Side-chain replacements in a minibinder against a bacterial methyltransferase domain

The starting design is an 89-residue minibinder modelled against a bacterial methyltransferase type 11 domain-containing protein. Its first strand pairs with a target strand, flanked by loops that reach nearby helices, and its other strands contribute further side chains. All structures and rankings here come from computation, and none from experiment.

Target sequence: MKKVLNVGGNSKAIPLPPQYSEFEHLLLDIDPKGSPDIVCDARNLTTLESGQFDAVYCSHNLEHYYRHDVQRVLAGFLHVLKDGGFAHIRVPDIQELMRITIDRGLDIDDVLYQSPAGPIMVLDVLYGYSVEIERSKKDFFAHKTGFTHKSLMCIWCDIQKVSV

Starting design: GKEKYLNIVMESFELDYDVYVFAKTDENPYGAASSNQSIEDGKYKVSLEDVDEIKEVIAYLENKEGKYKEAEAEFEKKDGIYYITVDLN

In silico complex, binder last:
Amino acid sequence: MKKVLNVGGNSKAIPLPPQYSEFEHLLLDIDPKGSPDIVCDARNLTTLESGQFDAVYCSHNLEHYYRHDVQRVLAGFLHVLKDGGFAHIRVPDIQELMRITIDRGLDIDDVLYQSPAGPIMVLDVLYGYSVEIERSKKDFFAHKTGFTHKSLMCIWCDIQKVSV
Amino acid sequence: GKEKYLNIVMESFELDYDVYVFAKTDENPYGAASSNQSIEDGKYKVSLEDVDEIKEVIAYLENKEGKYKEAEAEFEKKDGIYYITVDLN
């Protein structure tokens, strides 16, 4: 059976994409409240046994780390992945955000779109969901970096060159 | 050591859905890979380099409520590069 590590997914009640329906799902999270299979800071994935997983899934998590910590997290993904395995990373499109903001003449506190949780402002995409940061009083909901497809791919490729 | 692949999904603020591309090879029959993507004329386009022989491509559209729909996808190889096209209709 193939194995997928869900990094920072909060809860197993949140379904994975259907391509993982036949995978063994292991949840990794720093917060024990979601009952993760592995309680671990994603920056310390090198403390796990190497070459365990066919896939790593990381959705809406990577942007919560500073850029220097992103490199540690991605090196950890490379460490736990089997040869020929893959990482599957989902992040906000900051390039699209910049274009939309300019094209539509949006200010930073203008509403960008409506979500099931309520209106999402431009600043919520840039700096993290302001309603949740205020409600929780927790800094880890803040966005500490952003990505484009190219910037994230470049980081991944650079780290993999060094590790070979 | 064999390379490890990265599939990036850039969350769109303009599309009503996210596009998932799943390229199957003999060595990674459930693997996903993507780089360089664009949307033209209702088609989501991805190219893949330095990958094993692709046998099948499966694509899904995920709406903002987390529900999935299988999408029509096709691929071709030119000059060592796989070009995958997903029909968004």

Each round is compared with the parent sequence, the best design up to that point.

1. Y30F ranks level with the parent sequence and is not kept. The binder's loop residue Tyr30 rests against target Lys2 and Phe23, whereas Phe30 finds no lasting partner, suggesting that these contacts contribute little.

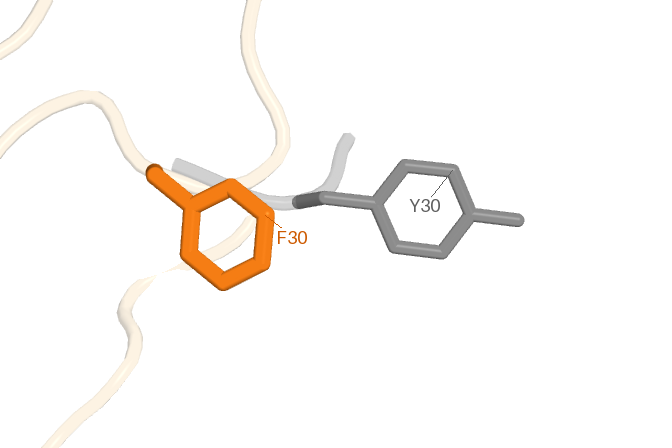
Y30F, with the old binder overlaid on the new pose and no target residue near enough to draw; close-ups show old side chains gray, new ones orange and target residues blue. Throughout, dashed lines are the polar contacts of just the one model drawn; only those that persist from model to model count as bonds in the text.

2. Y20H ranks far higher and is carried forward. On the binder's second strand, Tyr20 lies against target Pro17 and His88 and hydrogen-bonds to Arg90. His20 instead hydrogen-bonds to target His88, while binder Tyr68 gains contact with target Leu16. The smaller polar ring may let the neighbouring surfaces fit more closely.

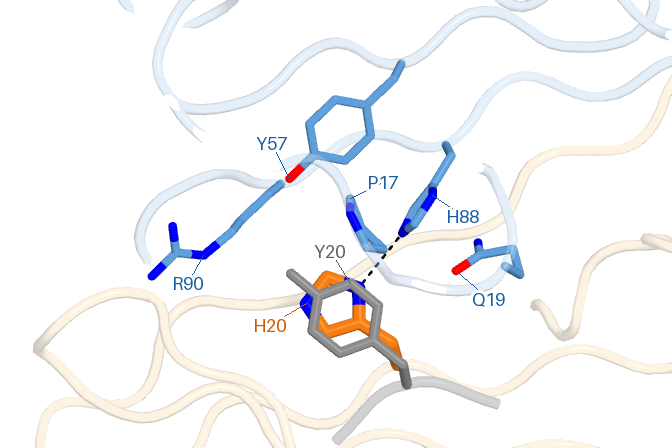
Y20H with target Pro17, Gln19, Tyr57, His88 and Arg90.

3. V9M ranks far lower and is discarded. Like valine, Met9 on the binder's first strand pairs with the backbone of target Ile89 and Val91 and touches Arg90. Further along, however, binder Glu11 loses its backbone bond to target Asp93, and binder Ser12 and Phe13 lose theirs to target Glu96 through side chain or backbone. Losing the strand-favouring, β-branched valine may unsettle this stretch.

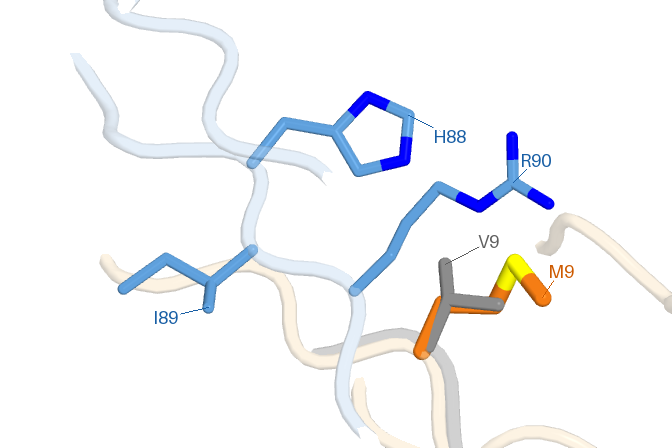
V9M with target His88, Ile89 and Arg90.

4. With F13I the ranking holds steady, and the parent sequence stays. The binder's loop residue Phe13 covers target Pro92, Asp93, Leu97, Leu112, Tyr113 and Val125. Ile13 meets Leu97, Ile100 and Leu112 and retains the backbone bond to Glu96, while binder Glu11 gains a salt bridge to target Arg90. This greasy patch apparently accepts an aliphatic side chain too.

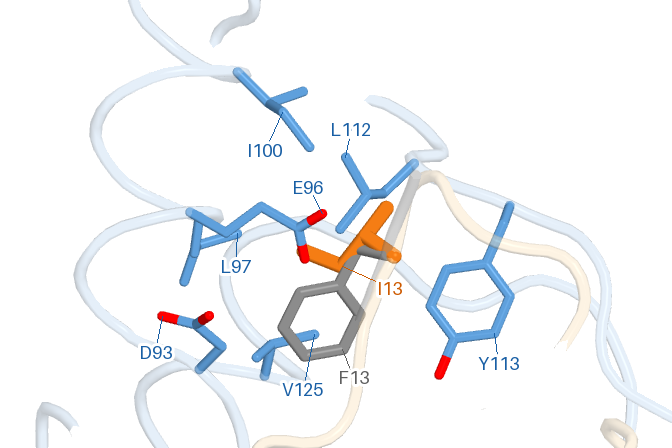
F13I with target Glu96, Leu97, Ile100, Leu112, Tyr113 and Val125.

5. Together, K4R, L6F, M10L and Y60F rank far lower, and none is kept. Binder Arg4 adds a salt bridge to target Asp83, and Phe6 adds contact with target Leu152. Binder Leu10 gives up methionine's contacts with target Val91 and Thr148, while Phe60 still rests on target Pro18. Crowding at position 6 or thinner packing at position 10 could be responsible, but the effects cannot be separated.

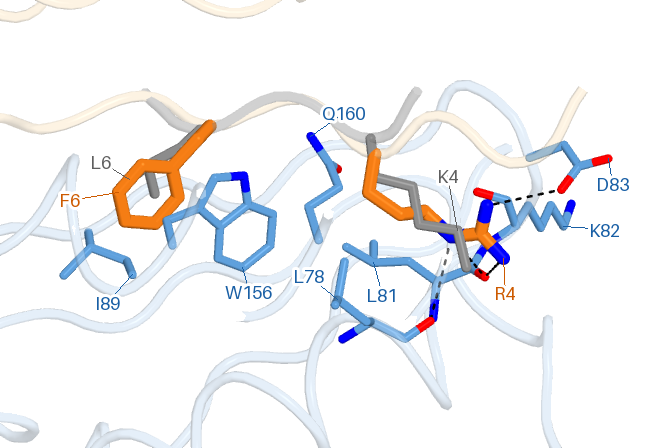
K4R and L6F with target Leu78, Leu81, Asp83, Ile89, Trp156 and Gln160.

6. F75Y leaves the ranking essentially unchanged and is not adopted. Neither ring at this position on the binder's seventh strand makes sustained contact with the target, so the added hydroxyl has no evident interface role.

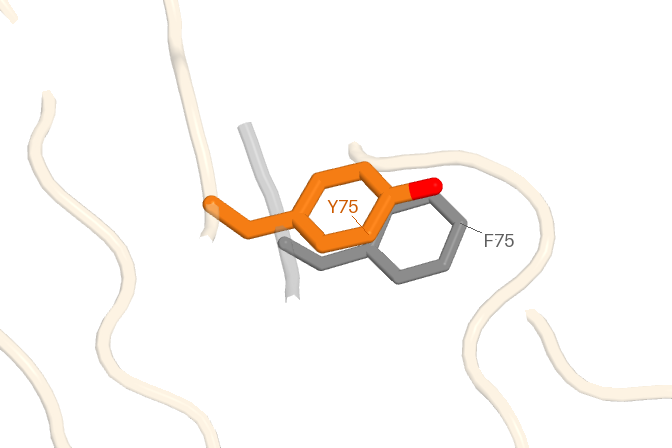
F75Y, with no target residue near enough to draw.

7. M10Q ranks lower and is dropped. Met10, on the binder's first strand, nestles among target Val91, Asp93, Thr148 and His149, but Gln10 retains only Asp93. Binder Ser12, Phe13 and Glu14 also lose their hydrogen bonds to target Glu96. Methionine's flexible, nonpolar chain probably seats this segment better than an amide does.

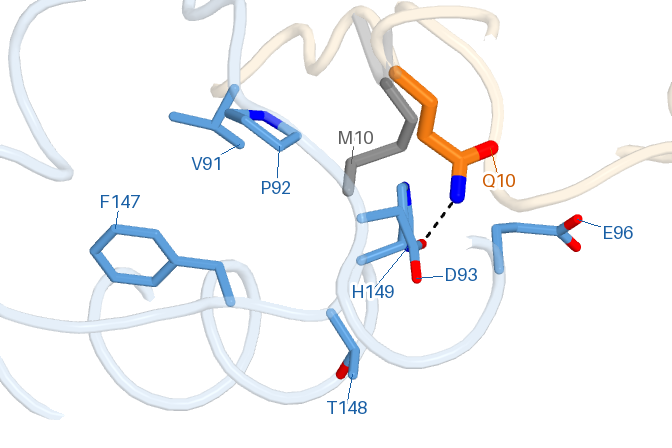
M10Q with target Val91, Asp93, Glu96, Thr148 and His149.

8. P29L ranks about the same, so proline stays. In this binder loop, Pro29 only grazes target Lys2. Leu29 reaches target Phe86, but binder Tyr30 loses target Phe23, and the two changes may cancel.

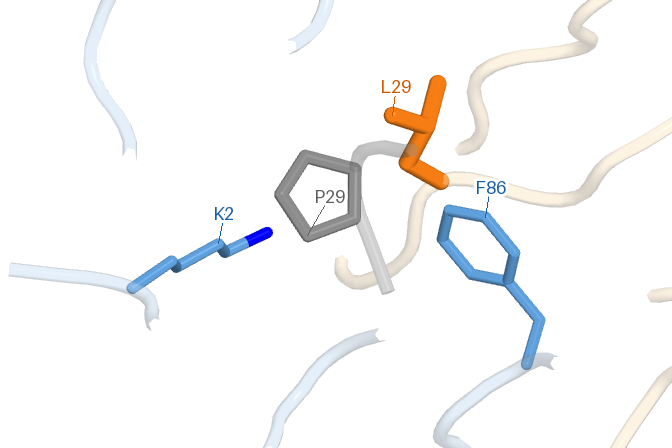
P29L with target Lys2 and Phe86.

9. Y5F makes no appreciable difference to the ranking and is set aside. Both residues pair the binder's first strand with the backbone of target Gly85 and Ala87, and Phe5 also touches Gly84. The hydroxyl appears dispensable.

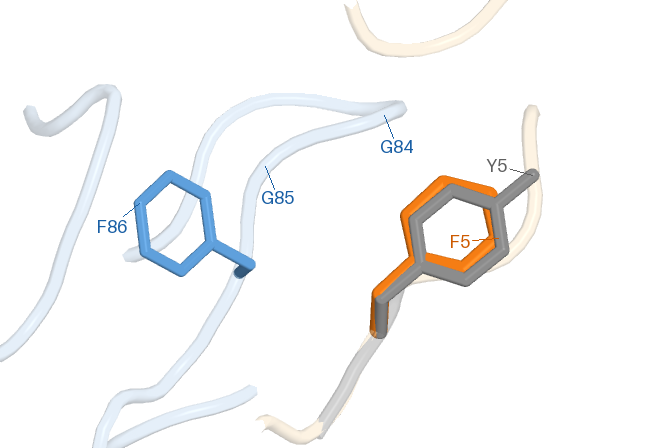
Y5F with target Gly84, Gly85 and Phe86.

10. The combination Y30F, S35A, Q37S and E62Q ranks higher and becomes the parent sequence. Binder Phe30 keeps tyrosine's contacts with target Lys2, Phe23 and Phe86 and adds a backbone hydrogen bond to Gln19. In the binder's loop, Ser35 and Gln37 only brush target His149; Ala35 now bonds to it through the backbone, while Ser37 has no regular partner. On the binder's fifth strand, Gln62 exchanges glutamate's salt bridge with target Arg90 for a hydrogen bond. The new backbone bonds may help, but no single replacement can be credited, and Y30F alone was neutral earlier.

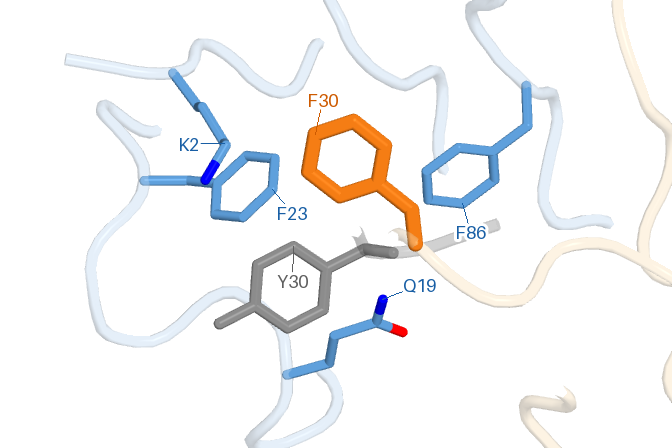
Y30F with target Lys2, Gln19, Phe23 and Phe86.

11. L6Y, I8T, F13E and N36S jointly rank far lower and are rejected. The complex cannot be placed reliably, so the new contacts are unknown. In the parent sequence, binder Leu6 and Ile8 share a largely nonpolar surface around target Met153, Phe13 covers the patch at target Leu97, and Asn36 hydrogen-bonds to target His149. Adding polarity at several hydrophobic sites is a plausible cause.

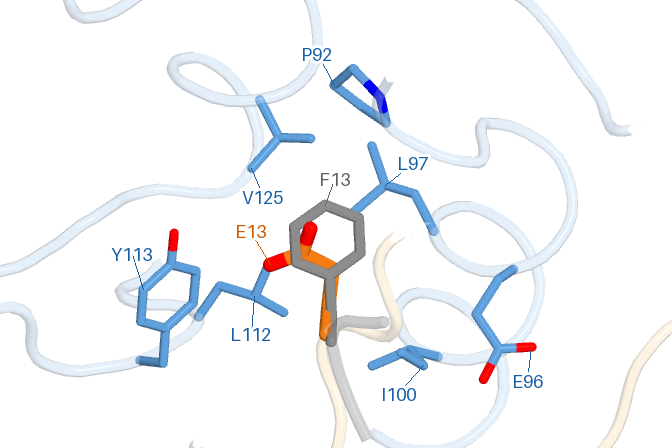
F13E with target Pro92, Leu97, Ile100, Leu112, Tyr113 and Val125.

12. A33L ranks higher and is retained. Neither alanine nor leucine in this binder loop makes persistent contact with the target. Elsewhere, binder Tyr68 gains target Pro15 and binder Glu14 loses target Ile100. These small shifts do not explain the gain, which may be indirect.

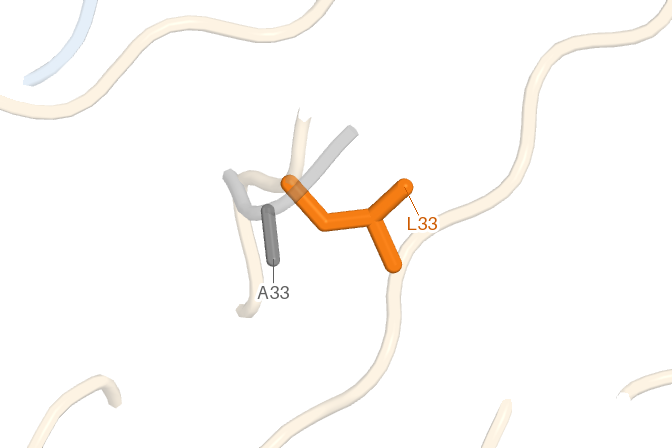
A33L, with no target residue near enough to draw.

13. F22Y ranks far lower, and phenylalanine stays. On the binder's second strand, Phe22 fits against target Gln19, Phe86 and His88, whereas Tyr22 loses Phe86. Binder Gln62 and Tyr68 also lose packing against target Arg90 and Pro15, respectively. The hydroxyl may lack room or a partner, displacing the ring.

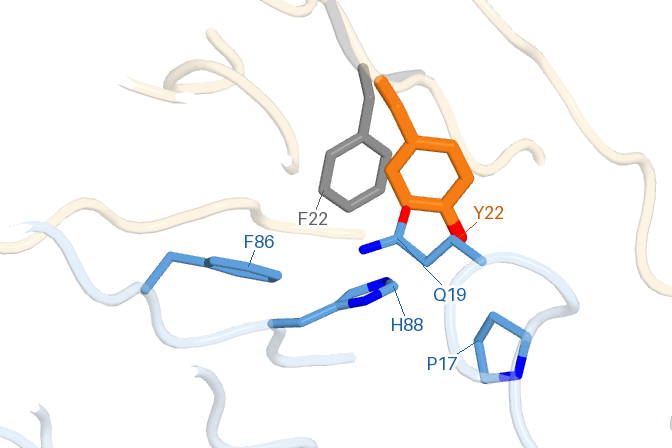
F22Y with target Pro17, Gln19, Phe86 and His88.

14. K4M falls far lower in the ranking and is discarded. The binder's loop residue Lys4 hydrogen-bonds to the backbone of target Leu78 and Leu81. Met4 cannot donate these bonds, although it touches both residues and adds target Lys82 and Trp156. The extra packing seemingly cannot replace an amino group that satisfies backbone carbonyls.

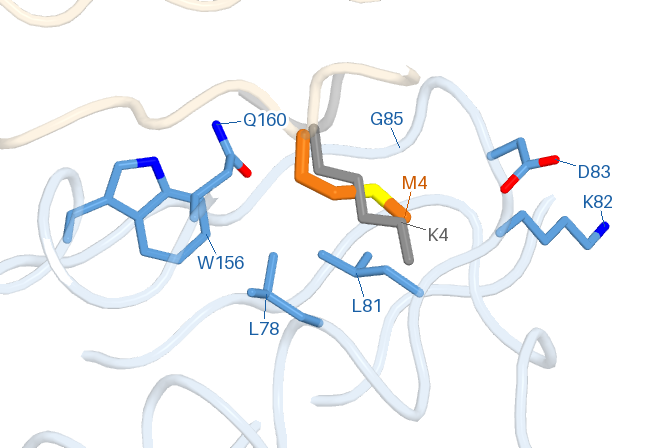
K4M with target Leu78, Leu81, Lys82, Trp156 and Gln160.

15. Reversing a charge with E14K leaves the ranking level, and the parent sequence stands. The binder's loop residue Glu14 forms a salt bridge with target Arg99 but sits near the like-charged Glu96. Lys14 loses the bridge, lies against Glu96 and keeps the backbone bond to it. With both charges nearby on the target, neither sign seems preferred.

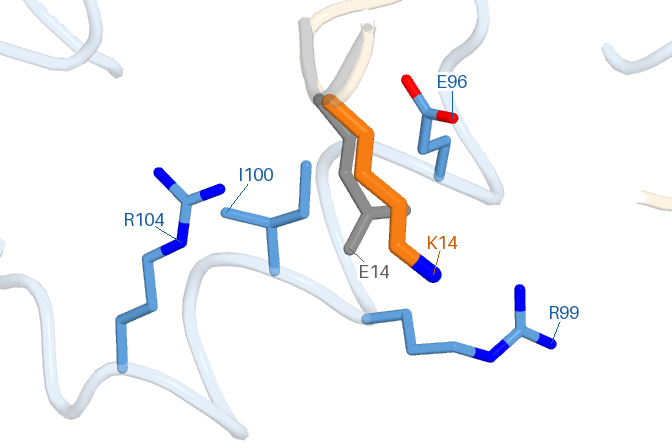
E14K with target Glu96, Arg99, Ile100 and Arg104.

16. L6E ranks far lower and is not kept. Leu6, on the binder's first strand, fills the space among target Ala87, Ile89, Met153 and Trp156. Glu6 hydrogen-bonds to Trp156 and still touches Met153, but loses Ala87 and Ile89. One hydrogen bond is probably poor compensation for placing a carboxylate in a nonpolar pocket.

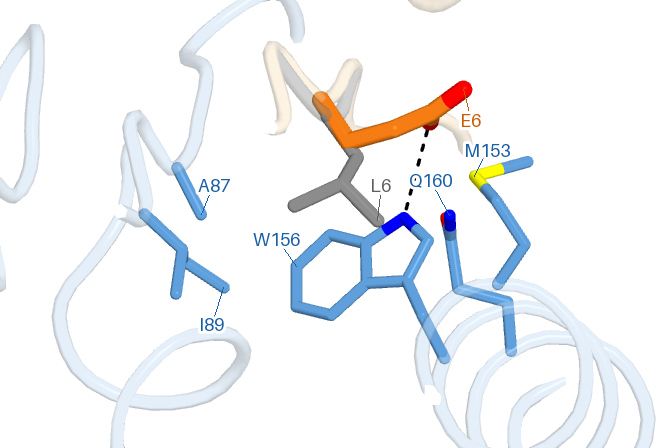
L6E with target Ala87, Ile89, Met153 and Trp156.

17. L6W ranks far lower than the parent sequence and is dropped. Binder Trp6 meets target Met153 and Trp156 but, unlike leucine, misses Ala87 and Ile89. Binder Glu14 also loses its backbone bond to target Glu96. The indole is probably too large to seat, suggesting that shape matters here as well as hydrophobicity.

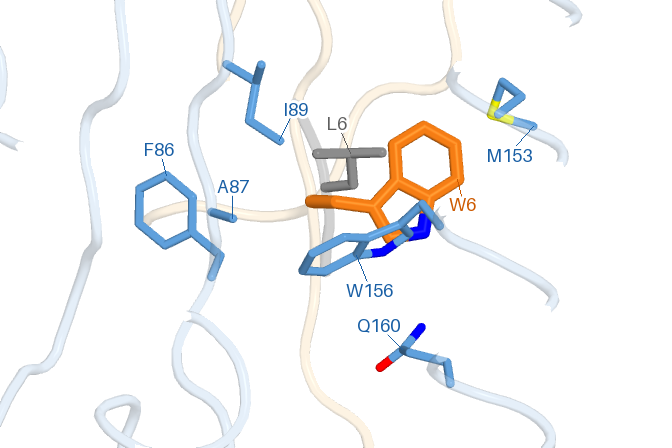
L6W with target Ala87, Ile89, Met153 and Trp156.

18. E65W ranks on a par with the parent sequence and is not adopted. Both side chains in this binder loop touch target Pro116, and binder Glu14 regains target Ile100. The larger ring finds no additional partner, consistent with a tolerant peripheral site.

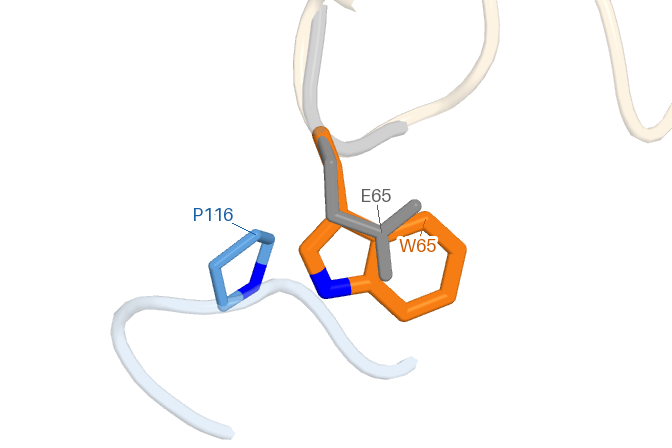
E65W with target Pro116.

The best design is the one from round 12, carrying Y20H, Y30F, A33L, S35A, Q37S and E62Q. It ranks far higher than the starting design, and its interface is predicted with confidence.

Final design: GKEKYLNIVMESFELDYDVHVFAKTDENPFGALSANSSIEDGKYKVSLEDVDEIKEVIAYLQNKEGKYKEAEAEFEKKDGIYYITVDLN

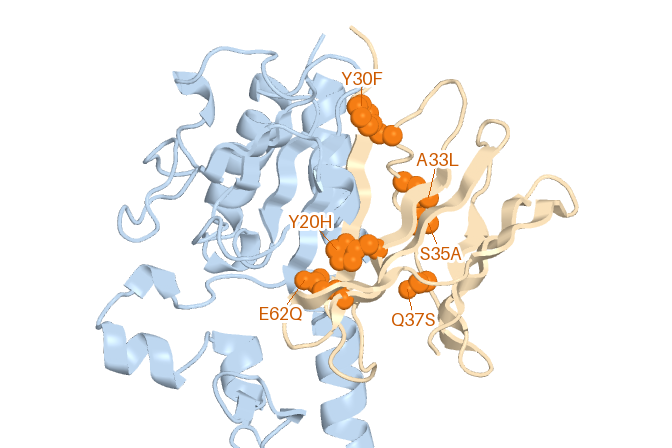
The final complex, with the target pale blue, the binder pale orange and side chains that differ from the start as orange spheres.

The predictions favour a binder whose first strand pairs along target Gly85 to Asp93 and whose next loop hydrogen-bonds to target Glu96. Along this binder segment, they favour Lys4 for the backbone of target Leu78 and Leu81, a medium aliphatic Leu6 in the pocket beside target Trp156, a compact Val9, and a flexible, nonpolar Met10 near target Val91 and His149. Binder Ile8 packs on target Leu152 and Met153 but is never varied alone. Binder position 13 accepts either phenylalanine or isoleucine.

On the binder's second strand, the preference is for a small polar ring, His20, facing target His88, and an unsubstituted ring, Phe22, against target Phe86. Leu33 and the round 10 replacements as a group are also favoured, for less certain reasons, while binder positions 5, 14, 29, 65 and 75 tolerate the alternatives tried. The predictions argue against acidic or oversized residues at binder position 6, methionine at 4 or 9, an amide at 10 and a ring hydroxyl at 22.